# Design review: a nanobody against a phage minor tail protein

The surface this binder covers is a patch of strands and loops with a greasy centre. Phenylalanine, leucine and valine side chains are exposed there, bordered by proline-containing loops, an aspartate and some backbone groups open to hydrogen bonding. The target is a minor tail protein, a component of a phage tail, and the sequence below may be only one of its domains.

Target sequence: MSTTVIRAIGELTPPPPEPVAVQIVEVHASRIELRAGDQTISVATLFSRGPSWVVDPSIPGVPPCPAFLVTNRSEAIDALTQVGHIYVAAKTGEIK

The binder is a nanobody, numbered sequentially along the chain shown rather than by an antibody scheme.

Starting design: QVQLVESGGGLVQAGGSLRLSCAASGLDVSRYIGGWFRQAPGKEREFVAAIDLGGGTVYADSVKGRFTISRDNSKNTQYLQMNSLKPEDTAVYYCAAYSASRRSGYDNEEYWGQGTQVTVSS

Structure prediction before any mutation:
């Protein structure tokens, strides 16, 4: 009873997964990347001379999604942040 | 070889309408971000409108509500419908196509037409 209960408790509360870290990197004025370490996950680039941006939301190992336009840099960052949430969820086993 | 050819420009009275066409060859308009730009004499080229692969659109503030960009994949052509034209819309209008893929560093892959003149008389 005691040993079985202790083992069941340990199996029901696994150690937390290692953190999955992503960052938004402004490579230059015309390019922003979502990165995990040195790997580029997703990209946004300035459309022509702006102010619009093109967001390529595709994640490596996931079926590609069409690139889309946003109206400014802040929206490009917001879009890459959302891609980051999806990437992190996928890496922690919440989405597959 | 990629070629973009604009047509539909001309002289029109203020308040009138024109539809510009951009026929593409050597690329599939459904796989590129489409754009329209204009340049008036003595001015820098300015952004007018763009359409992405999913059909999302953005417009310069000066043309919102009056201009509509669209695409007909079956004709490999993009369009700019211009309504409520004003003399300040007078310019050479250029269509453009931009690579949608940004991962491999194709950020300099852009194609331009030779332009079509639009003149709006008062």
């Amino acid at each position: 009873m005691s040993t079985t209960v202790i083992r069941a408790i340990g199996e029901l509360t696994p150690p937390p997964p290692e953190p999955v870290a992503v960052q938004i990197v402004e490579v230059h004025a015309s390019r922003i990347e979502l990165r995990a370490g040195d790997q580029t996950i997703s990209v946004a680039t300035l459309f022509s001379r702006g102010p619009s941006w093109v967001v390529d939301p595709s994640i490596p190992g996931v079926p590609p999604c069409p690139a889309f336009l946003v109206t400014n840099r802040s929206e490009a960052i917001d879009a890459l942040t959302q891609v980051g949430h999806i990437y992190v969820a996928a890496k922690t086993g919440e989405i597959k | 070889q990629v070629q973009l050819v604009e047509s539909g420009g001309g002289l029109v009275q203020a308040g009138g309408s024109l539809r510009l066409s951009c026929a593409a060859s050597g690329l599939d308009v459904s796989r590129y971000i489409g754009g329209w730009f204009r340049q008036a004499p003595g001015k820098e080229r300015e952004f007018v409108a763009a359409i992405d692969l999913g059909g999302g659109t953005v417009y310069a503030d000066s043309v919102k509500g009056r201009f509509t960009i669209s695409r007909d994949n079956s004709k490999n052509t993009q369009y700019l419908q211009m309504n409520s034209l004003k003399p300040e819309d007078t310019a050479v209008y250029y269509c453009a196509a931009y690579s949608a893929s940004r991962r491999s560093g194709y950020d300099n892959e852009e194609y331009w037409g030779q332009g079509t003149q639009v003149t709006v008389s008062s």

Nothing here was measured: the structures and the outcomes alike were computed.

In the starting model, binder residues Ile33, Phe47, Ala50 and Tyr98 all packed against target Phe47, which sits in a loop. Binder Asp52 lay against target Phe68 and Leu69 and hydrogen-bonded to the backbone of Leu69. Leu53 touched target Pro66, Val58 covered Leu69 and Thr71, and Arg102 reached Asp56. In each trial, the parent is the best design so far.

## 1. D28T

This mutation replaced a charged aspartate in CDR1 with the smaller, uncharged threonine. Predicted binding was about the same, so the parent stayed as it was. Asp28 had no steady contact with the target, and neither did Thr28. The model did show binder Arg102 newly packing on target Ser58, but without a change in the ranking. A side chain that does not meet the target probably has little direct influence on binding.

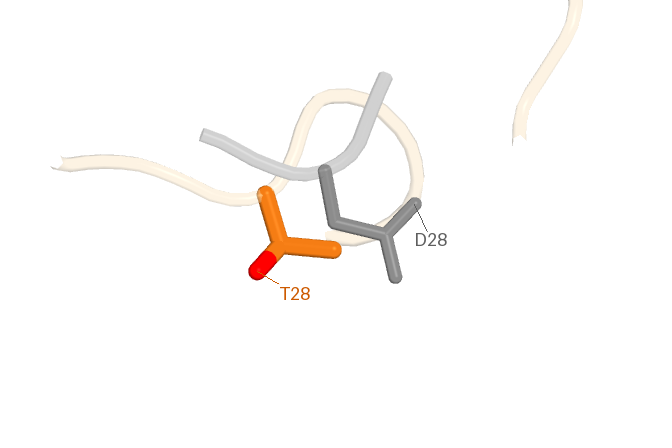
Close-up of D28T, with the old side chain in gray, the new one in orange and no target residue near enough to be drawn. Throughout, dashed lines are the polar contacts of just the one model drawn; the discussion ignores those that don't recur across predictions.

## 2. I33S and Y98H

Two mutations were made together, one in CDR1 and one in CDR3. The double mutant was predicted to bind more tightly and became the new parent, carrying Ser33 and His98 forward. Ile33 had packed on target Phe47, Val54 and Leu69, whereas the smaller Ser33 made only slight contact with Phe47 and Val54. Tyr98 had packed on Phe47; His98 kept that contact, added Val54 and hydrogen-bonded to Thr45. Binder Ala96, Arg102 and Asn108 also gained packing contacts. The new polar contact to Thr45 may have helped, but the trial cannot divide the gain between the two mutations.

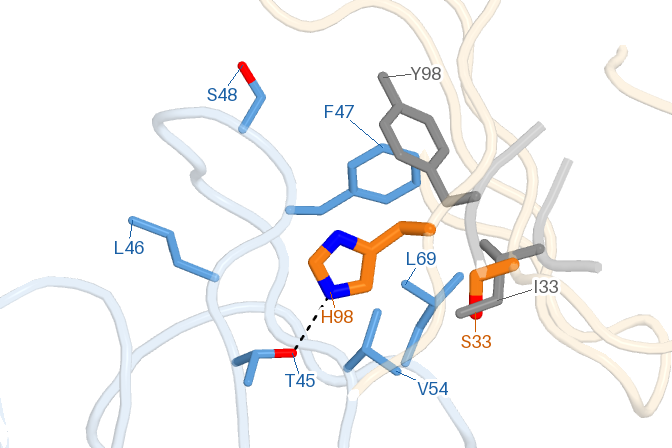
Close-up of I33S and Y98H beside target residues Thr45, Phe47, Val54 and Leu69.

## 3. I51F

Here a CDR2 isoleucine became phenylalanine, which is larger and aromatic. The variant was predicted to bind far more weakly, and the parent was kept. Ile51 had made only marginal contact with target Leu69. With Phe51, the model could not settle on a reliable placement, so its new contacts cannot be read. The added bulk may simply not have been accommodated at this position.

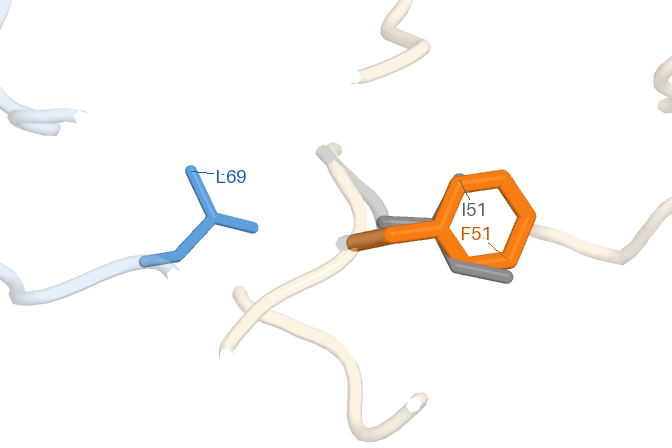
Close-up of I51F, laid onto the earlier design's pose, with target Leu69.

## 4. R102L and R103Y

These mutations removed two neighbouring positive charges from CDR3. Predicted binding was far weaker, and neither mutation was kept. In the parent, Arg102 formed a salt bridge with target Asp56, hydrogen-bonded to both the backbone and side chain of Ser58, and packed on Val43. Arg103 was only loosely near target Arg31. No dependable pose emerged for the double mutant. Losing the charge that faced Asp56 is a plausible cause, though the pair does not separate the two positions.

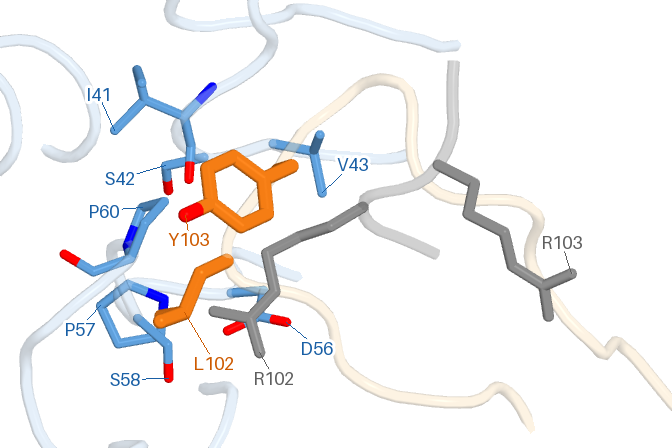
Close-up of R102L and R103Y, laid onto the earlier design's pose, with target residues Val43, Asp56 and Ser58.

## 5. R102Y

This trial changed Arg102 alone, to tyrosine. The result was again predicted to be far weaker binding, and the parent remained in place. Tyrosine is sizeable and can hydrogen-bond, but it lacks arginine's positive charge and so cannot replace the salt bridge to target Asp56. That missing charge is the likeliest explanation. The variant's own pose was too uncertain to show which contacts survived.

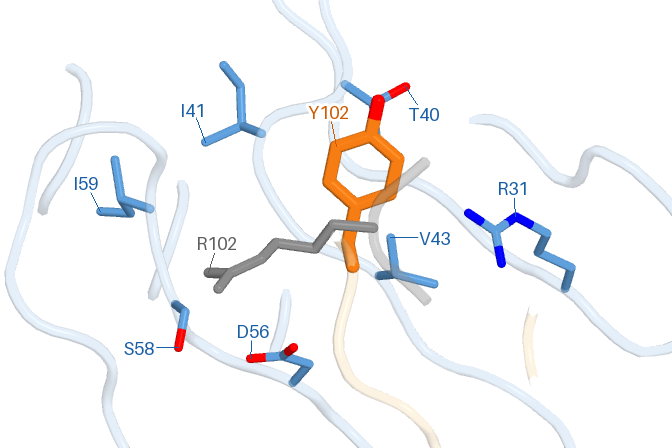
Close-up of R102Y near target residues Ile41, Val43, Asp56 and Ser58.

## 6. D52V

In CDR2, a negatively charged aspartate gave way to valine, which is nonpolar. This variant was predicted to bind far more weakly, leaving the parent unchanged. Asp52 had packed on target Phe68 and Leu69 while hydrogen-bonding to the Leu69 backbone. Valine can pack against greasy neighbours, but its side chain carries no charge and forms no hydrogen bonds. That loss probably mattered, although the model gave no firm position for Val52.

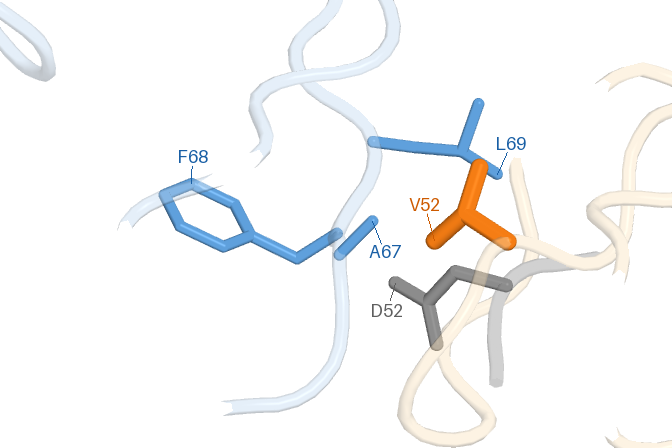
Close-up of D52V, laid onto the earlier design's pose, with target residues Ala67, Phe68 and Leu69.

## 7. H98Y and R103Q

This pair returned position 98 to the tyrosine of the starting design and replaced the nearby Arg103 with uncharged glutamine. Predicted binding was much weaker, and the parent kept both His98 and Arg103. His98 had hydrogen-bonded to target Thr45 and packed on Phe47 and Val54; Arg103 had made only slight contact with target Arg31. The variant had no trustworthy pose. Loss of the histidine's contacts may have contributed, but the effect cannot be assigned to either mutation.

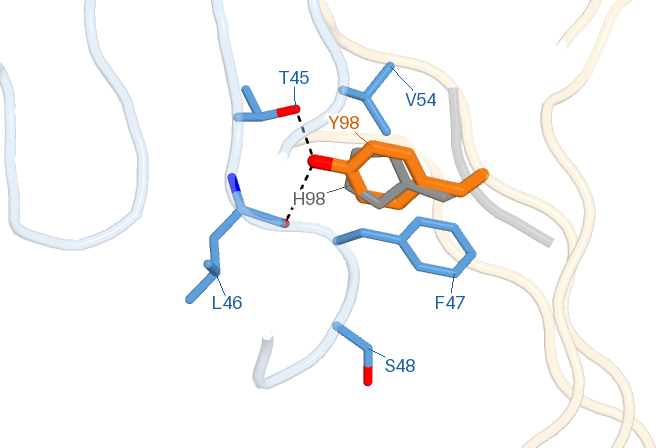
Close-up of H98Y near target residues Thr45, Phe47, Ser48 and Val54.

## 8. H98F and R102L

Two polar CDR3 side chains were replaced by nonpolar ones. The double mutant was predicted to bind far more weakly, and the parent was retained. Phenylalanine cannot make the side-chain hydrogen bond that His98 had with target Thr45, and leucine cannot form Arg102's salt bridge with Asp56. Either loss could be costly at this partly polar edge of the site. With both made at once and the pose uncertain, their shares stay unknown.

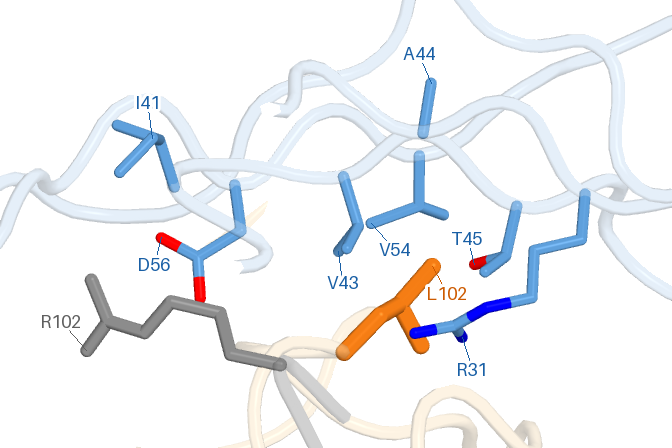
Close-up of R102L, laid onto the earlier design's pose, with target residues Val43, Thr45, Val54 and Asp56.

## 9. G35P and L53I

One mutation put proline in place of a CDR1 glycine; the other exchanged leucine for isoleucine in CDR2. Together they were predicted to bind far more weakly, so neither went forward. Gly35 had lain at the margin of target Phe47, and Leu53 had packed on Pro66. L53I is a modest change between nonpolar side chains of equal size, whereas G35P is a larger one. That makes proline the more likely culprit, but the trial does not prove it, and no reliable pose was available.

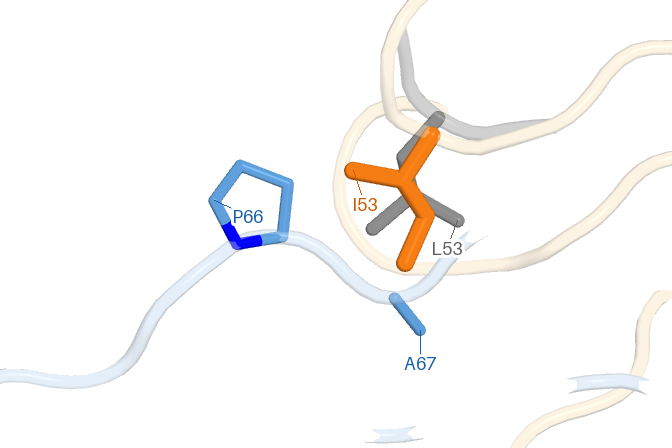
Close-up of L53I beside target residues Pro66 and Ala67.

## 10. L53Q

At the same CDR2 position, leucine was replaced on its own by glutamine, which is polar. Predicted binding was far stronger, and Gln53 joined Ser33 and His98 in the new parent. Leu53 had packed only on target Pro66. Gln53 kept that contact, also packed on Ala67, and hydrogen-bonded to the Ala67 backbone. A polar side chain probably suits this loop because it can satisfy a backbone group that leucine cannot.

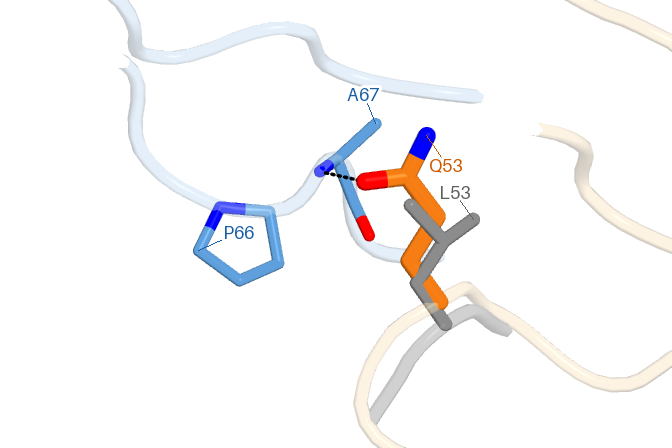
Close-up of L53Q with target residues Pro66 and Ala67.

## 11. G35D

Gly35 in CDR1 was changed to aspartate, this time without a companion mutation. The variant was predicted to bind far more weakly, and the parent kept its glycine. The original residue had come only marginally close to target Phe47. Aspartate adds both bulk and a negative charge near that aromatic side chain, and either may be poorly tolerated. The lack of a confident pose prevents a closer reading.

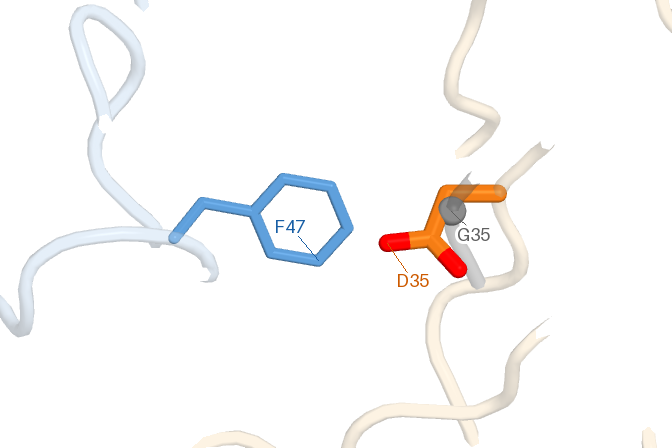
Close-up of G35D near target Phe47.

## 12. D52N

Asparagine is close to aspartate in size and still polar, but it has no charge. At position 52 this exchange was predicted to weaken binding greatly, and Asp52 stayed in the parent. The aspartate had hydrogen-bonded to the backbone of target Leu69 and packed on Phe68 and Leu69. Since size and polarity were largely preserved, the missing negative charge is the natural suspect. No reliable contacts were available for Asn52.

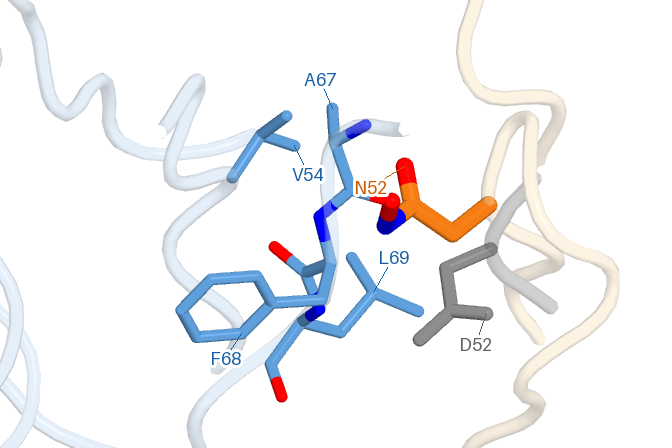
Close-up of D52N with target residues Val54, Ala67, Phe68 and Leu69.

## 13. D107E

This CDR3 mutation lengthened an acidic side chain while keeping its charge. Predicted binding was essentially unchanged, and the parent was not replaced. Asp107 had only brushed target His28, and Glu107 had no steady contact. Elsewhere, Arg102 gained a hydrogen bond to the Ile41 backbone but lost its packing on Val43, and His98 no longer packed on Thr45. Position 107 seems to lie too far out to matter much, at least for this exchange.

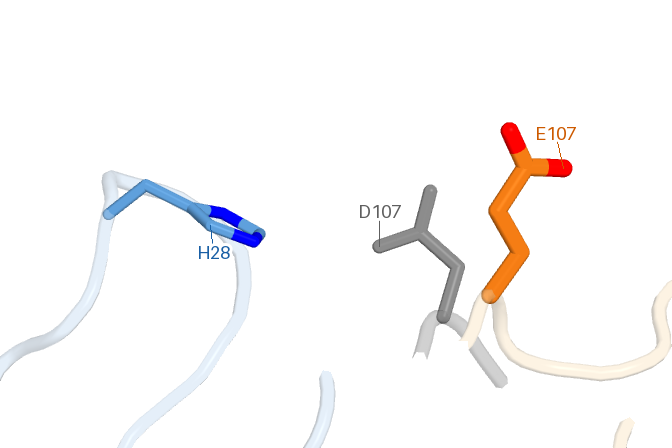
Close-up of D107E near target His28.

## 14. A50I and Q53I

Two CDR2 residues became isoleucine in the same trial. The variant was predicted to bind far more weakly, and the parent kept Ala50 and Gln53. Ile50 packed on target Leu69, as Ala50 had, and added Phe47. Ile53, however, had no steady contact, so the packing on Pro66 and Ala67 and the hydrogen bond to the Ala67 backbone were gone. Asp52 also lost its hydrogen bond to the Leu69 backbone. New hydrogen bonds from Ser104 and Asn108 did not offset this. Replacing polar Gln53 probably hurt, but the effect of A50I alone is unknown.

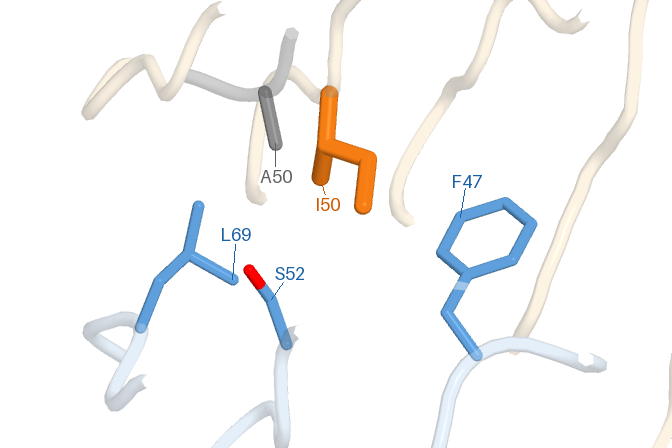
Close-up of A50I with target residues Phe47, Ser52 and Leu69.

## 15. Q53M

Methionine, flexible and nonpolar, replaced Gln53 by itself. Predicted binding was weaker, though not drastically so, and the parent was retained. Met53 still packed on target Pro66 and Ala67, but the hydrogen bond to the Ala67 backbone disappeared. With the packing preserved, that lost polar contact is the most likely reason for the decline.

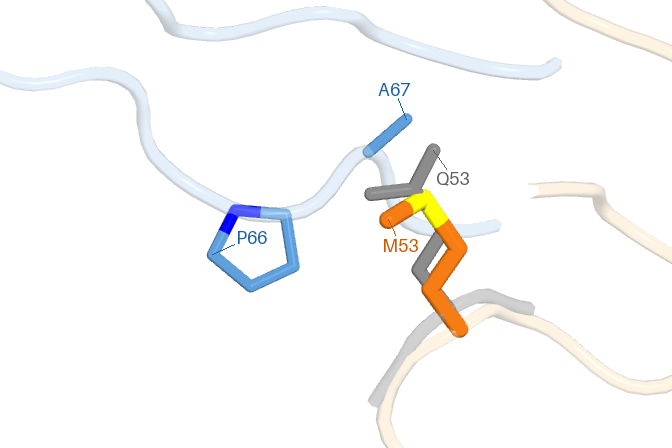
Close-up of Q53M with target residues Pro66 and Ala67.

## 16. R102K

Lysine took the place of Arg102, keeping the positive charge on a different side chain. The ranking was about level with the parent, which was left unchanged. Arg102 had formed a salt bridge with target Asp56 and a hydrogen bond to the Ser58 backbone. Lys102 hydrogen-bonded to the backbones of Ile41 and Ser58 and still packed on Val43 and Ser58, although the model showed no salt bridge to Asp56. Positive charge near this acidic residue may be enough to keep binding level.

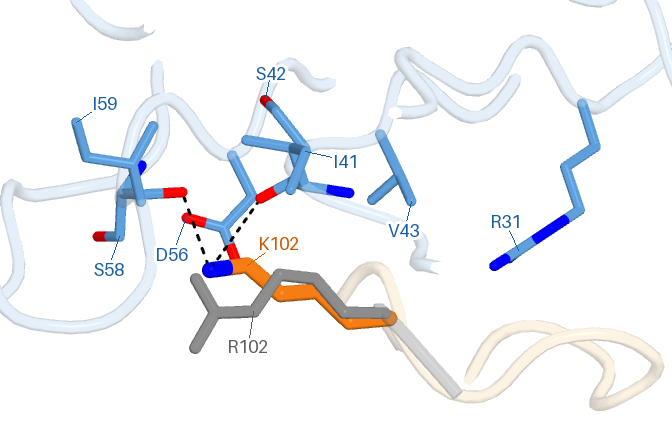
Close-up of R102K near target residues Ile41, Val43, Asp56 and Ser58.

## 17. D52S

Serine, small and uncharged but still polar, replaced Asp52. The variant was predicted to bind far more weakly, and the aspartate was kept. Ser52 still packed on target Phe68 and Leu69, but its hydrogen bond went to the backbone of Ala67 instead of Leu69. Asn108 also gained a hydrogen bond to Arg31. These contacts alone do not explain so large a drop; the lost negative charge may account for part of it.

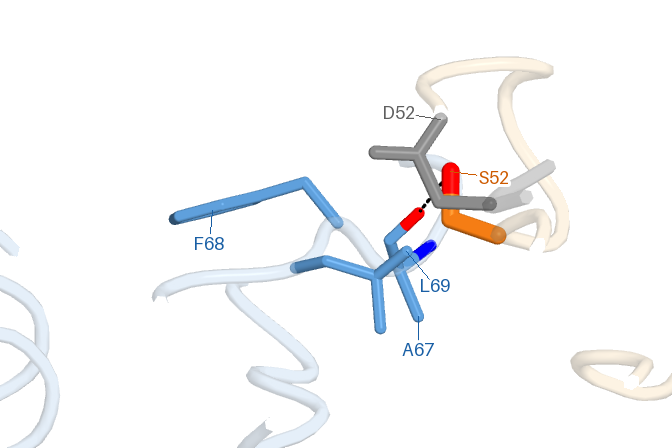
Close-up of D52S with target residues Ala67, Phe68 and Leu69.

## 18. A100P

In CDR3, alanine was replaced by proline, which is larger but also nonpolar. This variant was predicted to bind more tightly than the parent, so Pro100 was carried forward. Ala100 had packed only on target Thr45, while Pro100 also reached Val54 and Asp56. Ser33 gained packing on Val54, and Arg102 gained a hydrogen bond to the Ile41 backbone, against minor packing losses at Gln53 and Arg102. The broader nonpolar surface of proline is a reasonable explanation.

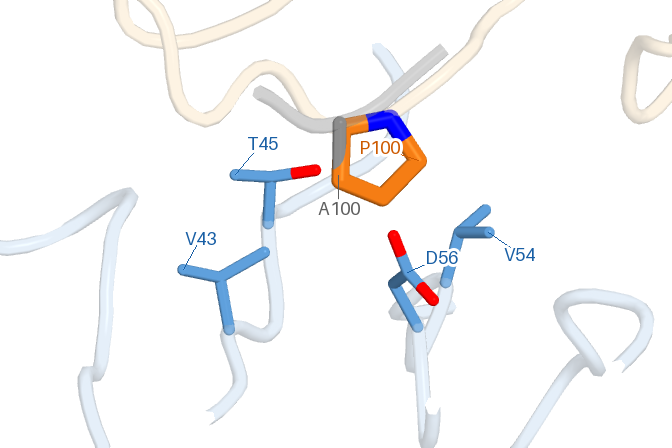
Close-up of A100P with target residues Val43, Thr45, Val54 and Asp56.

## The final design

The best design overall is the one from trial 18, with I33S, Y98H, L53Q and A100P. It was predicted to bind far more tightly than the starting design, and its modelled interface is confident.

Final design: QVQLVESGGGLVQAGGSLRLSCAASGLDVSRYSGGWFRQAPGKEREFVAAIDQGGGTVYADSVKGRFTISRDNSKNTQYLQMNSLKPEDTAVYYCAAHSPSRRSGYDNEEYWGQGTQVTVSS

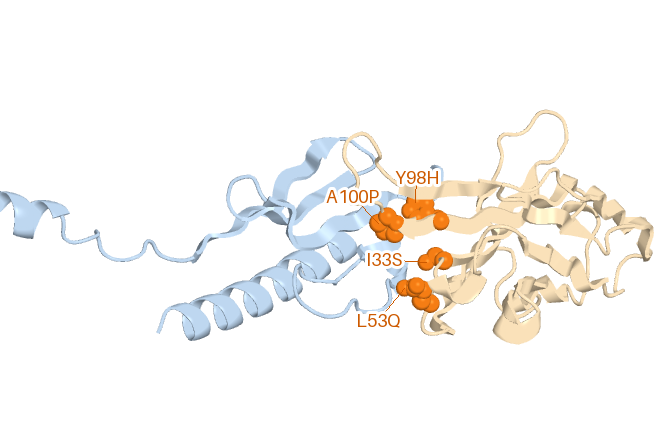
The whole final complex, with the target in pale blue, the binder in pale orange and the side chains that differ from the start as orange spheres.

## What this target wants from a binder

The predictions favor a negative charge at binder position 52, beside target Phe68 and Leu69. Valine, asparagine and serine each fared far worse there, so polarity without charge did not suffice.

Position 53 favors a polar side chain that can pack on Pro66 and hydrogen-bond to the Ala67 backbone. Glutamine outranked both leucine and methionine; isoleucine was tried only alongside other mutations.

Position 102 favors a positive charge near Asp56 and Ser58. Arginine and lysine ranked alike, while tyrosine was far worse. Leucine also appeared in failing pairs, which agrees with this but does not isolate it.

Position 100 favors proline over alanine beside Thr45, Val54 and Asp56. The combination of Ser33 and His98 is also favored, but their separate contributions remain open. Tyrosine and phenylalanine at 98 did poorly only in pairs, so the case for histidine is suggestive.

Bulk is best avoided at position 51, where phenylalanine was predicted to be very costly. Glycine looks best kept at position 35: aspartate failed alone, and proline failed in a pair. Positions 28 and 107 offered no predicted gain from the single exchanges tried, so the central contacts look like the better place to spend effort.